A nanobody against an IDEAL domain-containing protein

The surface this nanobody covers, on an IDEAL domain-containing protein from Bacillaceae, combines an acidic helix face with neighbouring strands and loops, where aromatic and other nonpolar side chains lie among charged ones.

Target sequence: MNSNFITLKSFEYELNCNCPERHPIYFSAGDILTIEEERRYVDGMGWYVLITINDEYNMFMFLEDIEHLRMKGTICAISDLDLRINYLRFKVNEALDTRDKEAFLIFSSELGKVMNLREGLVS

Starting nanobody: QLQLVESGGGLVQAGGSLRLSCTASGSTYRSGWFRQGPGKEREFVAVIYSLSGSTYYVDSVKGRFTISRDNAKNTLYLQMNSLKSEDTAVYYCAAGRGFGFNFRYWGKGTRVTVSS

The predicted pose of the binder on its target:
Amino acid sequence: MNSNFITLKSFEYELNCNCPERHPIYFSAGDILTIEEERRYVDGMGWYVLITINDEYNMFMFLEDIEHLRMKGTICAISDLDLRINYLRFKVNEALDTRDKEAFLIFSSELGKVMNLREGLVS
Amino acid sequence: QLQLVESGGGLVQAGGSLRLSCTASGSTYRSGWFRQGPGKEREFVAVIYSLSGSTYYVDSVKGRFTISRDNAKNTLYLQMNSLKSEDTAVYYCAAGRGFGFNFRYWGKGTRVTVSS
């Protein structure tokens, strides 16, 4: 199963297990991550999967990290993005119906950001 | 800053059992146990992931050691059964909160001595 994910929120990823200094890779909203078939097992860390970033760069990520990023909503499968937008539209409408200003501001802002990212994928 | 405090070390006869505990001052994403025997380099023993519950062990302890955690107490456990003299070491609790290759936080260690 090939999965394409889009980054919704910035995050850092550290590559080097033998470096005394931090060497993070930075991801920004809009970055596209494609999970490839290649796997490696790493003692003490689990399965390491090959990822293609923006169709340009390759790196490995731990499967456990990918699942955590997905569960936190930091990345989203592109196939789920329209469902996410529909959910956010519902939450905005719900906030209007209940006159909840705080919820309206939160969900309308998030909706605007996700829609901009979704439109960037069209072409 | 995440603080890690180990306990449960001691002297035990070969074939015996011991349970180590590690209490964290906050939540962790990836936590585990490392050990360093006399005159040896520090080695990986076991790790557990908080979200999936997945566990991984070094081959020499598979079937004898069990890692587990209590998320409500922020406490990590290592149940050590069928202990051998080779298991004599200082056992360290280690944890990471960031993604990728890091165990950035370490406890001071607890000594386990297995007598024959």

Every gain, loss and tie described here is a computational estimate rather than a measurement, as is every structure. Residues are numbered sequentially along each chain, not by an antibody scheme. Replacements are always in the binder, and each mutant is built from and compared with the incumbent, the best design so far.

Mutant 1. Leucine goes in place of Phe99 and histidine in place of Arg104. Phe99 lies against target Tyr13, Asp65, His68 and Leu69, while Arg104 forms a salt bridge with target Glu14 but sits near the like-charged Arg22. Predicted binding rises sharply, and this becomes the incumbent. Leu99 keeps those contacts and a backbone hydrogen bond to target Glu14, and also reaches target Phe11. His104 hydrogen-bonds to Glu14. Better nonpolar fit and less repulsion may both contribute.

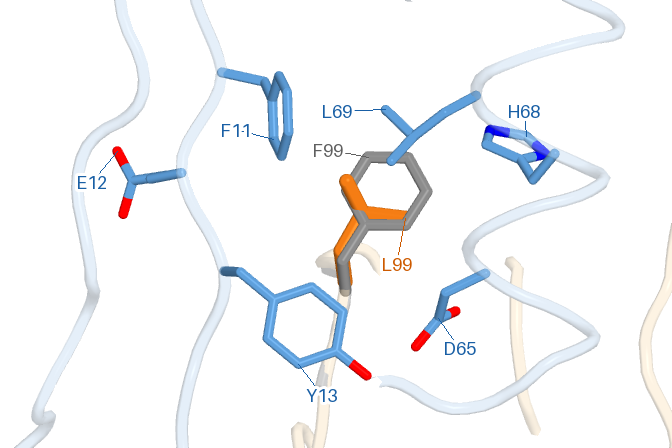
Leucine (orange) in place of Phe99 (gray), with target residues including Phe11, Tyr13, His68 and Leu69 in blue. Here and below, any dashes link polar atoms that lie close in one sampled model; the text goes by what most predictions agree on, which may be fewer bonds.

Mutant 2. Threonine goes in place of Arg97, which has no lasting target contact, and phenylalanine in place of Leu99, which sits between the target's strand and helix. The modelled bond with the target is weaker than in the incumbent. Thr97 also stays clear, and Phe99 loses target Phe11. This suggests that leucine fits better, although an indirect cost of removing Arg97 is possible.

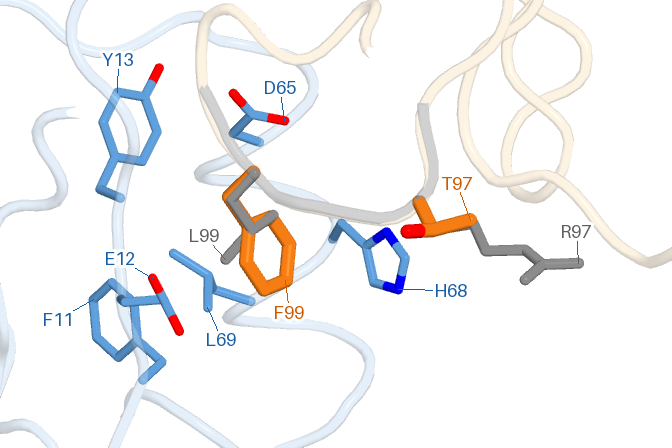
Phenylalanine in place of Leu99 and threonine in place of Arg97, with target Phe11, Tyr13 and His68.

Mutant 3. Threonine goes in place of Ser52, which hydrogen-bonds to target Glu64, and tyrosine in place of Phe101, which touches target Asn16 and Met45. The predicted affinity is about the same, so the incumbent stays. Both conservative replacements keep the old contacts. Tyr101 adds target Phe62 while binder Asn102 loses its hydrogen bond to target Glu14, perhaps an even trade.

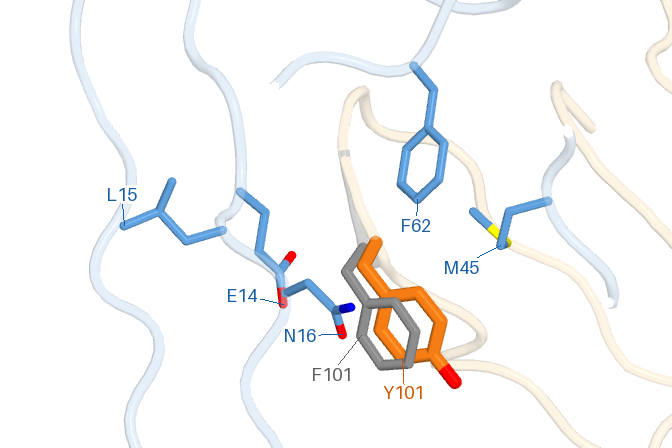
Tyrosine in place of Phe101, with target Asn16, Met45 and Phe62.

Mutant 4. Threonine in place of Ser52 and tyrosine in place of Phe101 return, joined by tryptophan in place of Phe103, which rests on target Met45. The nanobody is predicted to become neither a tighter nor a weaker binder, and nothing is kept. Trp103 still meets only Met45, so the larger ring seems to add little in this setting.

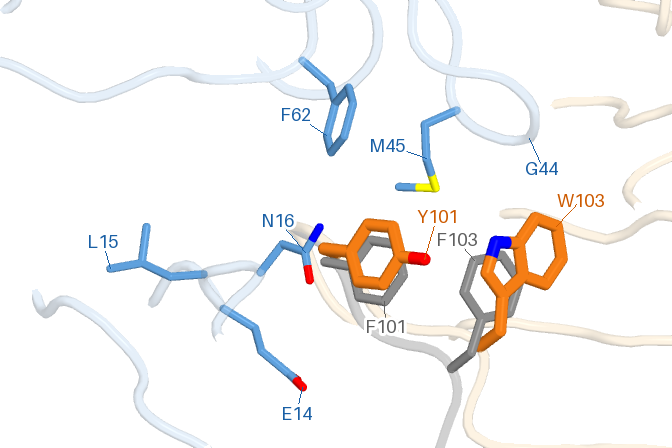
Tyrosine in place of Phe101 and tryptophan in place of Phe103, with target Asn16, Met45 and Phe62.

Mutant 5. Serine goes in place of Gly96, threonine in place of Arg97 and arginine in place of His104. Of these, only His104 steadily touches the target, at Glu14 and Arg22. This mutant is expected to bind about as well as the incumbent, which stays. Arg104 regains both its salt bridge and its like-charged neighbour, while Ser96 and Thr97 find no partner. The tie hints that Leu99 supplies much of the first mutant's gain.

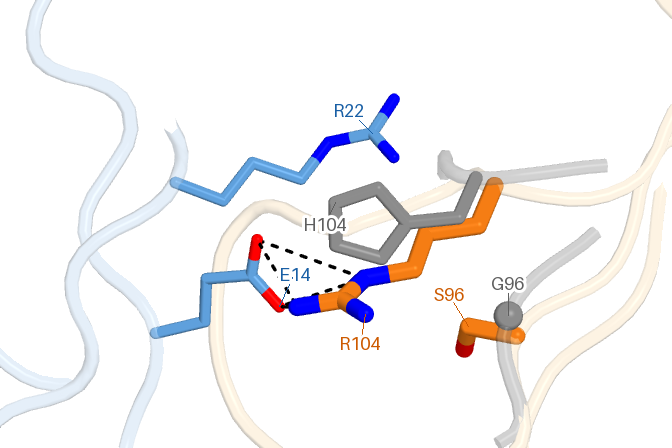
Arginine in place of His104 and serine in place of Gly96, with target Glu14 and Arg22.

Mutant 6. Methionine goes in place of Tyr56 and alanine in place of Gly100. Tyr56 covers target Met45 and Gly46 and hydrogen-bonds to target Glu64, while the Gly100 backbone bonds to target Asp65. Computed binding is far down. No reliable bound structure emerges, so the cause is uncertain: methionine lacks tyrosine's ring and hydroxyl, and alanine may disturb a backbone shape that suits glycine.

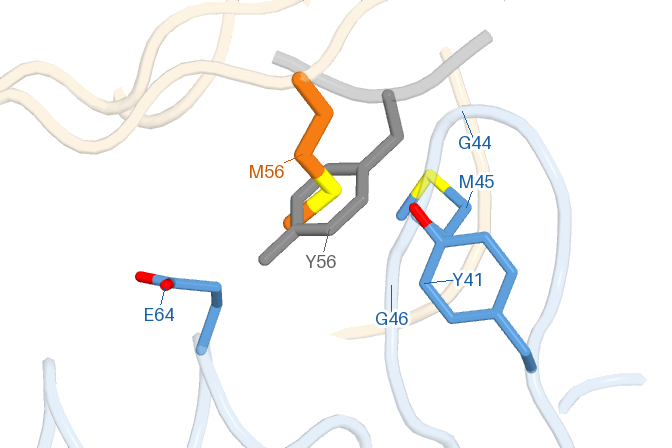
Methionine in place of Tyr56, with target Met45, Gly46 and Glu64.

Mutant 7. Valine goes in place of Tyr49, which leans on target Glu64, and glutamate in place of His104, the partner of target Glu14 and Arg22. Predicted binding drops. Val49 still touches Glu64, but Glu104 loses Glu14 and only grazes Arg22. Repulsion between the acidic side chains is plausible, though losing the Tyr49 ring may also matter.

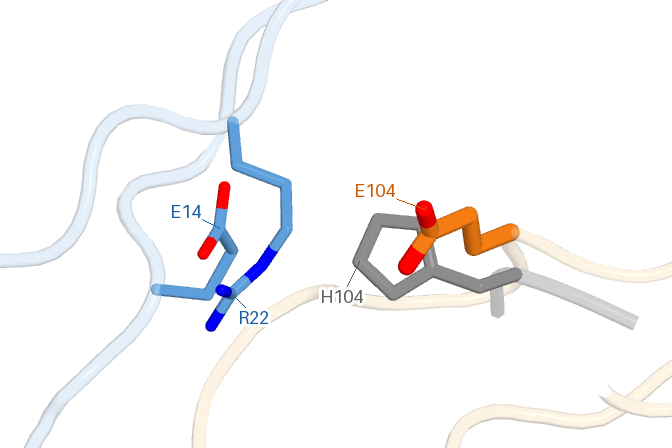
Glutamate in place of His104, with target Glu14 and Arg22.

Mutant 8. Phenylalanine goes in place of Leu99, which reaches target Phe11, and valine in place of Asn102, which hydrogen-bonds to target Glu14. The computed association is far weaker than the incumbent's, with no dependable pose to inspect. Valine's side chain cannot hydrogen-bond, which may compound a poorer fit at position 99.

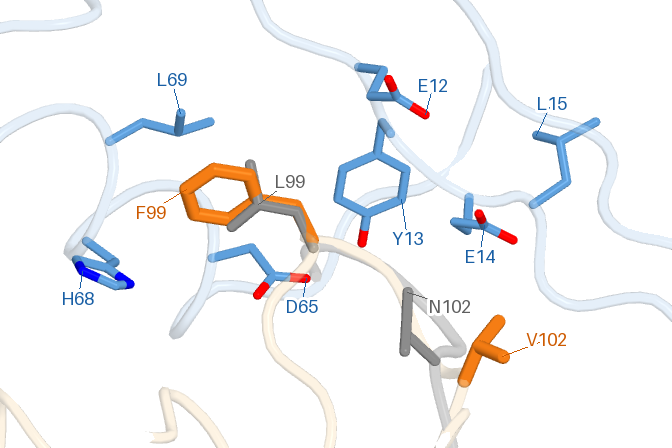
Phenylalanine in place of Leu99 and valine in place of Asn102, with target Tyr13, Glu14 and His68.

Mutant 9. Phenylalanine in place of Leu99 now comes with serine in place of His104, which lies against target Glu14 and Arg22. The predicted affinity is much lower, and the binder cannot be placed with confidence. Serine may be too short to reach Glu14 as histidine and arginine do.

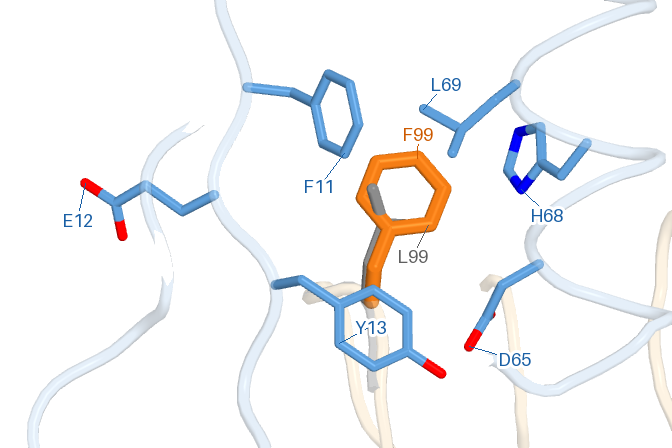
Phenylalanine in place of Leu99, with target Phe11, Tyr13 and Leu69.

Mutant 10. Phenylalanine goes in place of Tyr29, which hydrogen-bonds to target Asp65 and touches His68, and threonine in place of Ser52, a partner of target Glu64. The nanobody becomes a weaker binder in the prediction. Phe29 touches both helix residues but has no hydroxyl to offer Asp65. That is the likelier cause, since Thr52 keeps its hydrogen bond and appears in earlier ties.

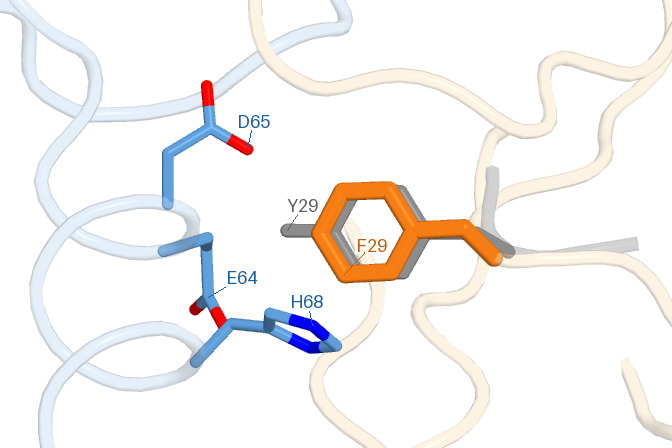
Phenylalanine in place of Tyr29, with target Glu64, Asp65 and His68.

Mutant 11. Arginine goes in place of Ser54, glutamine in place of Tyr56 and aspartate in place of Gly100. Ser54 and Tyr56 hydrogen-bond to target Glu64, and Gly100 to target Asp65. This mutant is expected to bind far worse, and its position on the target is unresolved. Aspartate would probably bring negative charge beside Asp65, and the Tyr56 ring is gone, but the effects cannot be separated.

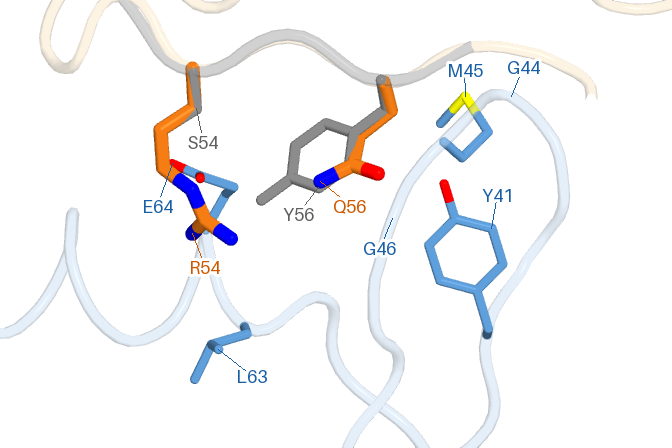
Glutamine in place of Tyr56 and arginine in place of Ser54, laid onto the incumbent's pose, with target Tyr41, Met45 and Glu64.

Mutant 12. Isoleucine goes in place of Phe101 and serine in place of Phe103, both of which rest on target Met45. The call is that predicted binding is down. Ile101 keeps its backbone bond to target Glu14 and touches target Asn16 and Phe62, but neither new residue holds Met45. Losing aromatic cover over this nonpolar side chain probably explains the decline.

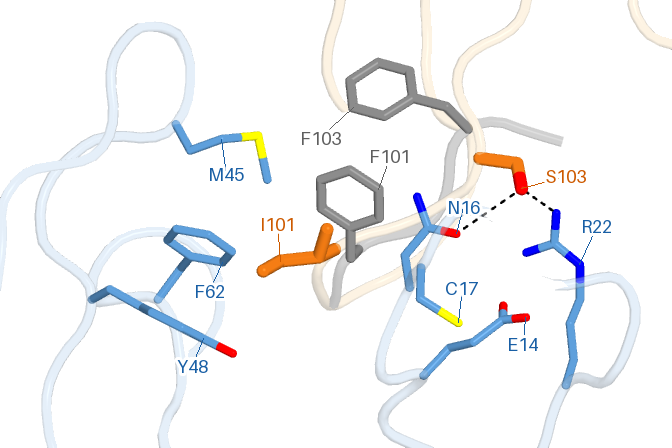
Isoleucine in place of Phe101 and serine in place of Phe103, with target Asn16, Met45 and Phe62.

Mutant 13. Tyrosine goes in place of Val47, which only brushes target Gly44 and Met45, and arginine in place of Leu99, which nestles among target Phe11, Tyr13 and Leu69. Modelled binding drops steeply, leaving no trustworthy complex. Burying a charge among those nonpolar residues could be costly, as could the added bulk at position 47.

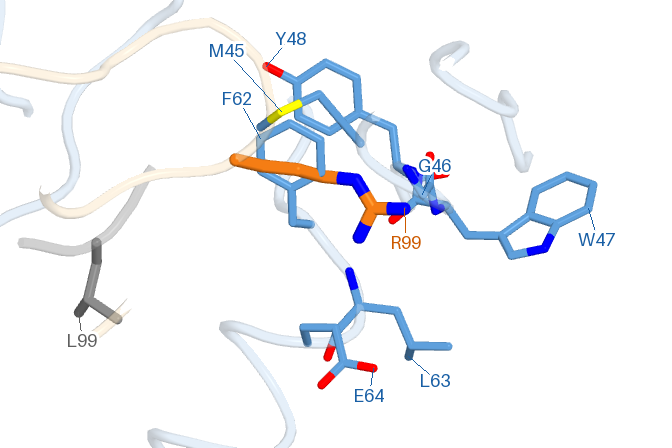
Arginine in place of Leu99, laid onto the incumbent's pose, with target Met45, Trp47, Phe62 and Glu64.

Mutant 14. Phenylalanine goes in place of Val47, at the fringe of the interface, and leucine in place of Phe101, whose backbone pairs with that of target Glu14. The predicted bond with the target is weaker than in the incumbent. Phe47 now presses on target Gly44 and Met45, and Leu101 touches target Asn16, Met45 and Phe62. The backbone pairing is lost, however, which may outweigh the extra packing.

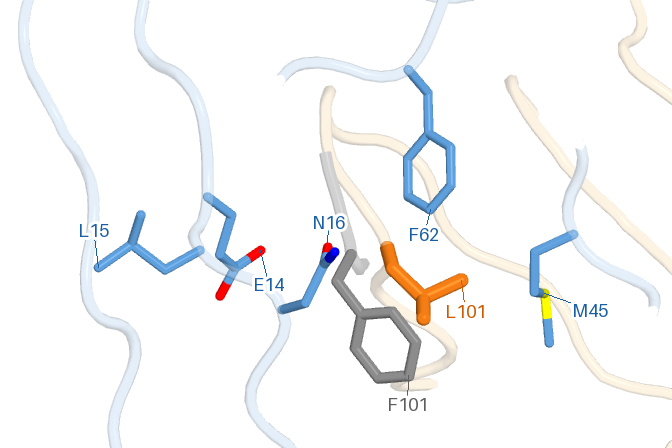
Leucine in place of Phe101, with target Glu14, Asn16, Met45 and Phe62.

Mutant 15. Histidine goes in place of Tyr29, glycine in place of Ser54 and tyrosine in place of Phe101. On the target, Tyr29 meets Asp65 and His68, Ser54 bonds to Glu64, and Phe101 touches Asn16 and Met45. The computed affinity is higher, and all three replacements enter the incumbent. His29 hydrogen-bonds to both Asp65 and His68, Tyr101 adds target Phe62, and Gly54 gives up its hydrogen bond. Since Tyr101 appears in earlier ties, the gain may depend on position 29 or 54.

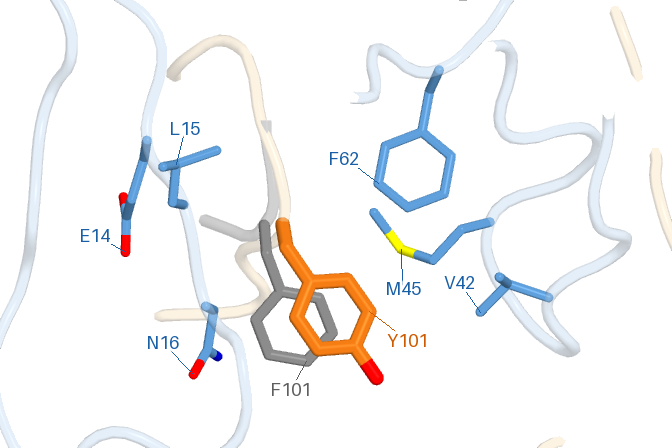
Tyrosine in place of Phe101, with target Asn16, Val42, Met45 and Phe62.

Mutant 16. Threonine goes in place of Ser52, which bonds to target Glu64, and tryptophan in place of Phe103, which lies on target Met45. The nanobody becomes a tighter binder in the prediction and takes over as incumbent. Thr52 keeps the bond and adds contact with target Glu67, His68 and Met71, while Trp103 stays on Met45. Both appear in mutant 4 without benefit, so His29 and Gly54 may let threonine's extra methyl group settle against the helix.

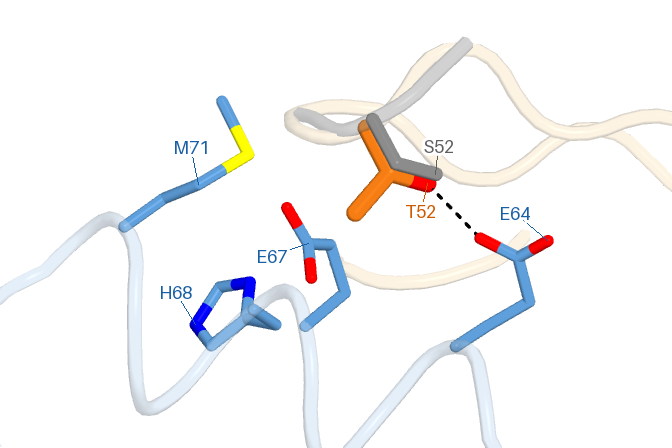
Threonine in place of Ser52, with target Glu64, Glu67, His68 and Met71.

Mutant 17. Isoleucine goes in place of both Tyr56, which spans target Tyr41, Met45, Gly46 and Glu64, and Leu99, which bridges strand and helix. This mutant is expected to bind far worse. Ile99 keeps all of leucine's contacts, whereas Ile56 retains only Met45 and loses the Glu64 hydrogen bond. The missing tyrosine is therefore the likelier cause.

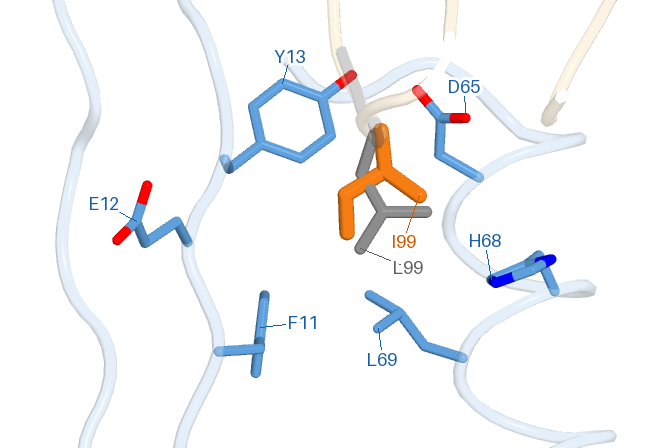
Isoleucine in place of Leu99, with target Phe11, Tyr13 and Leu69.

Mutant 18. Tyrosine goes in place of His29, which meets target Asp65 and His68, and alanine in place of Gly96, which has no steady partner. Here predicted binding is down. Tyr29 keeps histidine's contacts and Ala96 adds none, but binder Arg30 loses its salt bridge to Asp65 and binder Thr52 leaves His68. The added bulk may displace these neighbours.

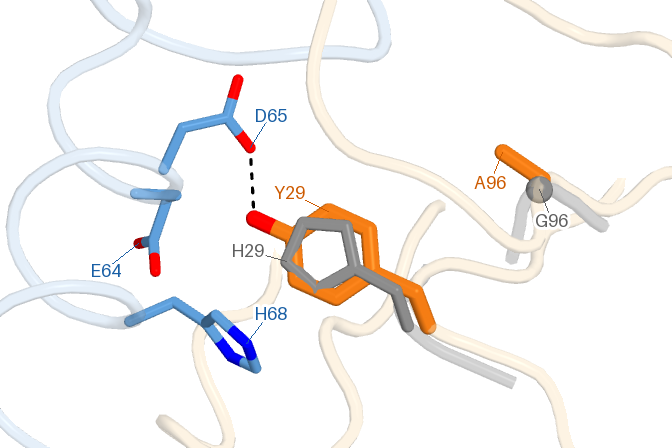
Tyrosine in place of His29 and alanine in place of Gly96, with target Glu64, Asp65 and His68.

Mutant 19. Tyrosine again goes in place of His29, with valine in place of Ser50, which has no steady target contact, and arginine in place of Gly54, which grazes target Glu64. Computed binding drops sharply. Arg54 forms salt bridges with target Glu64 and Glu67, Tyr29 gains hydrogen bonds to the helix backbone, and Val50 stays clear. Binder Arg30 and Thr52 suffer the same losses as in mutant 18, but the contacts do not explain so large a fall.

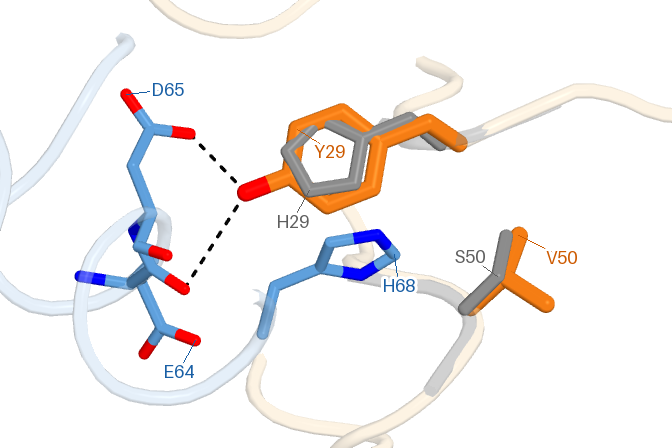
Tyrosine in place of His29 and valine in place of Ser50, with target Glu64, Asp65 and His68.

The best design overall is mutant 16, which differs from the start by carrying His29, Thr52, Gly54, Leu99, Tyr101, Trp103 and His104. It is predicted to bind far better than the starting nanobody, with moderate confidence in the modelled interface.

Final nanobody: QLQLVESGGGLVQAGGSLRLSCTASGSTHRSGWFRQGPGKEREFVAVIYSLTGGTYYVDSVKGRFTISRDNAKNTLYLQMNSLKSEDTAVYYCAAGRGLGYNWHYWGKGTRVTVSS

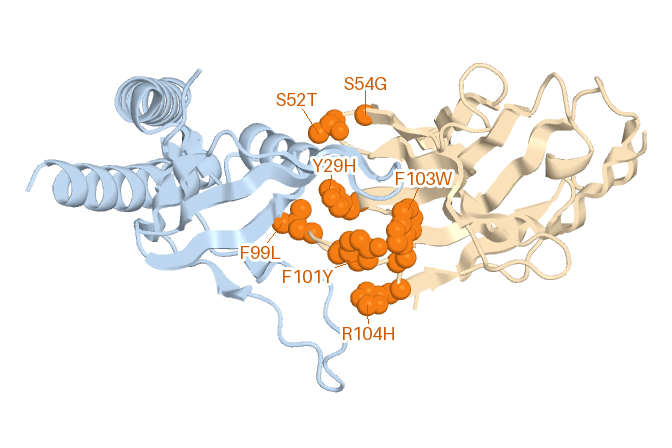
The final complex, with the target pale blue, the binder pale orange and side chains that differ from the start as orange spheres.

The predictions favor a binder that puts leucine at position 99, against target Phe11, Tyr13 and Leu69, and pairs the backbone of positions 99 and 101 with target Glu14. They favor aromatic rings at 101 and 103 over target Met45, and tyrosine at 56 to link that loop to target Glu64. Along the acidic helix, the preferred combination is compact, polar His29 and Thr52 with Gly54, keeping the bonds from binder Arg30 and Gly100 to target Asp65. Position 104 appears to need a hydrogen-bond donor that reaches target Glu14, such as histidine or arginine.

Because every mutant combines replacements, the things to avoid are inferences too. The predictions disfavor replacing Tyr56 or Gly100, putting phenylalanine or arginine at 99, removing the rings at 101 and 103, losing the hydrogen-bonding group at 29 or 102, and using an acidic or very short residue at 104. Even on this acidic surface, added salt bridges do not guarantee better predicted binding.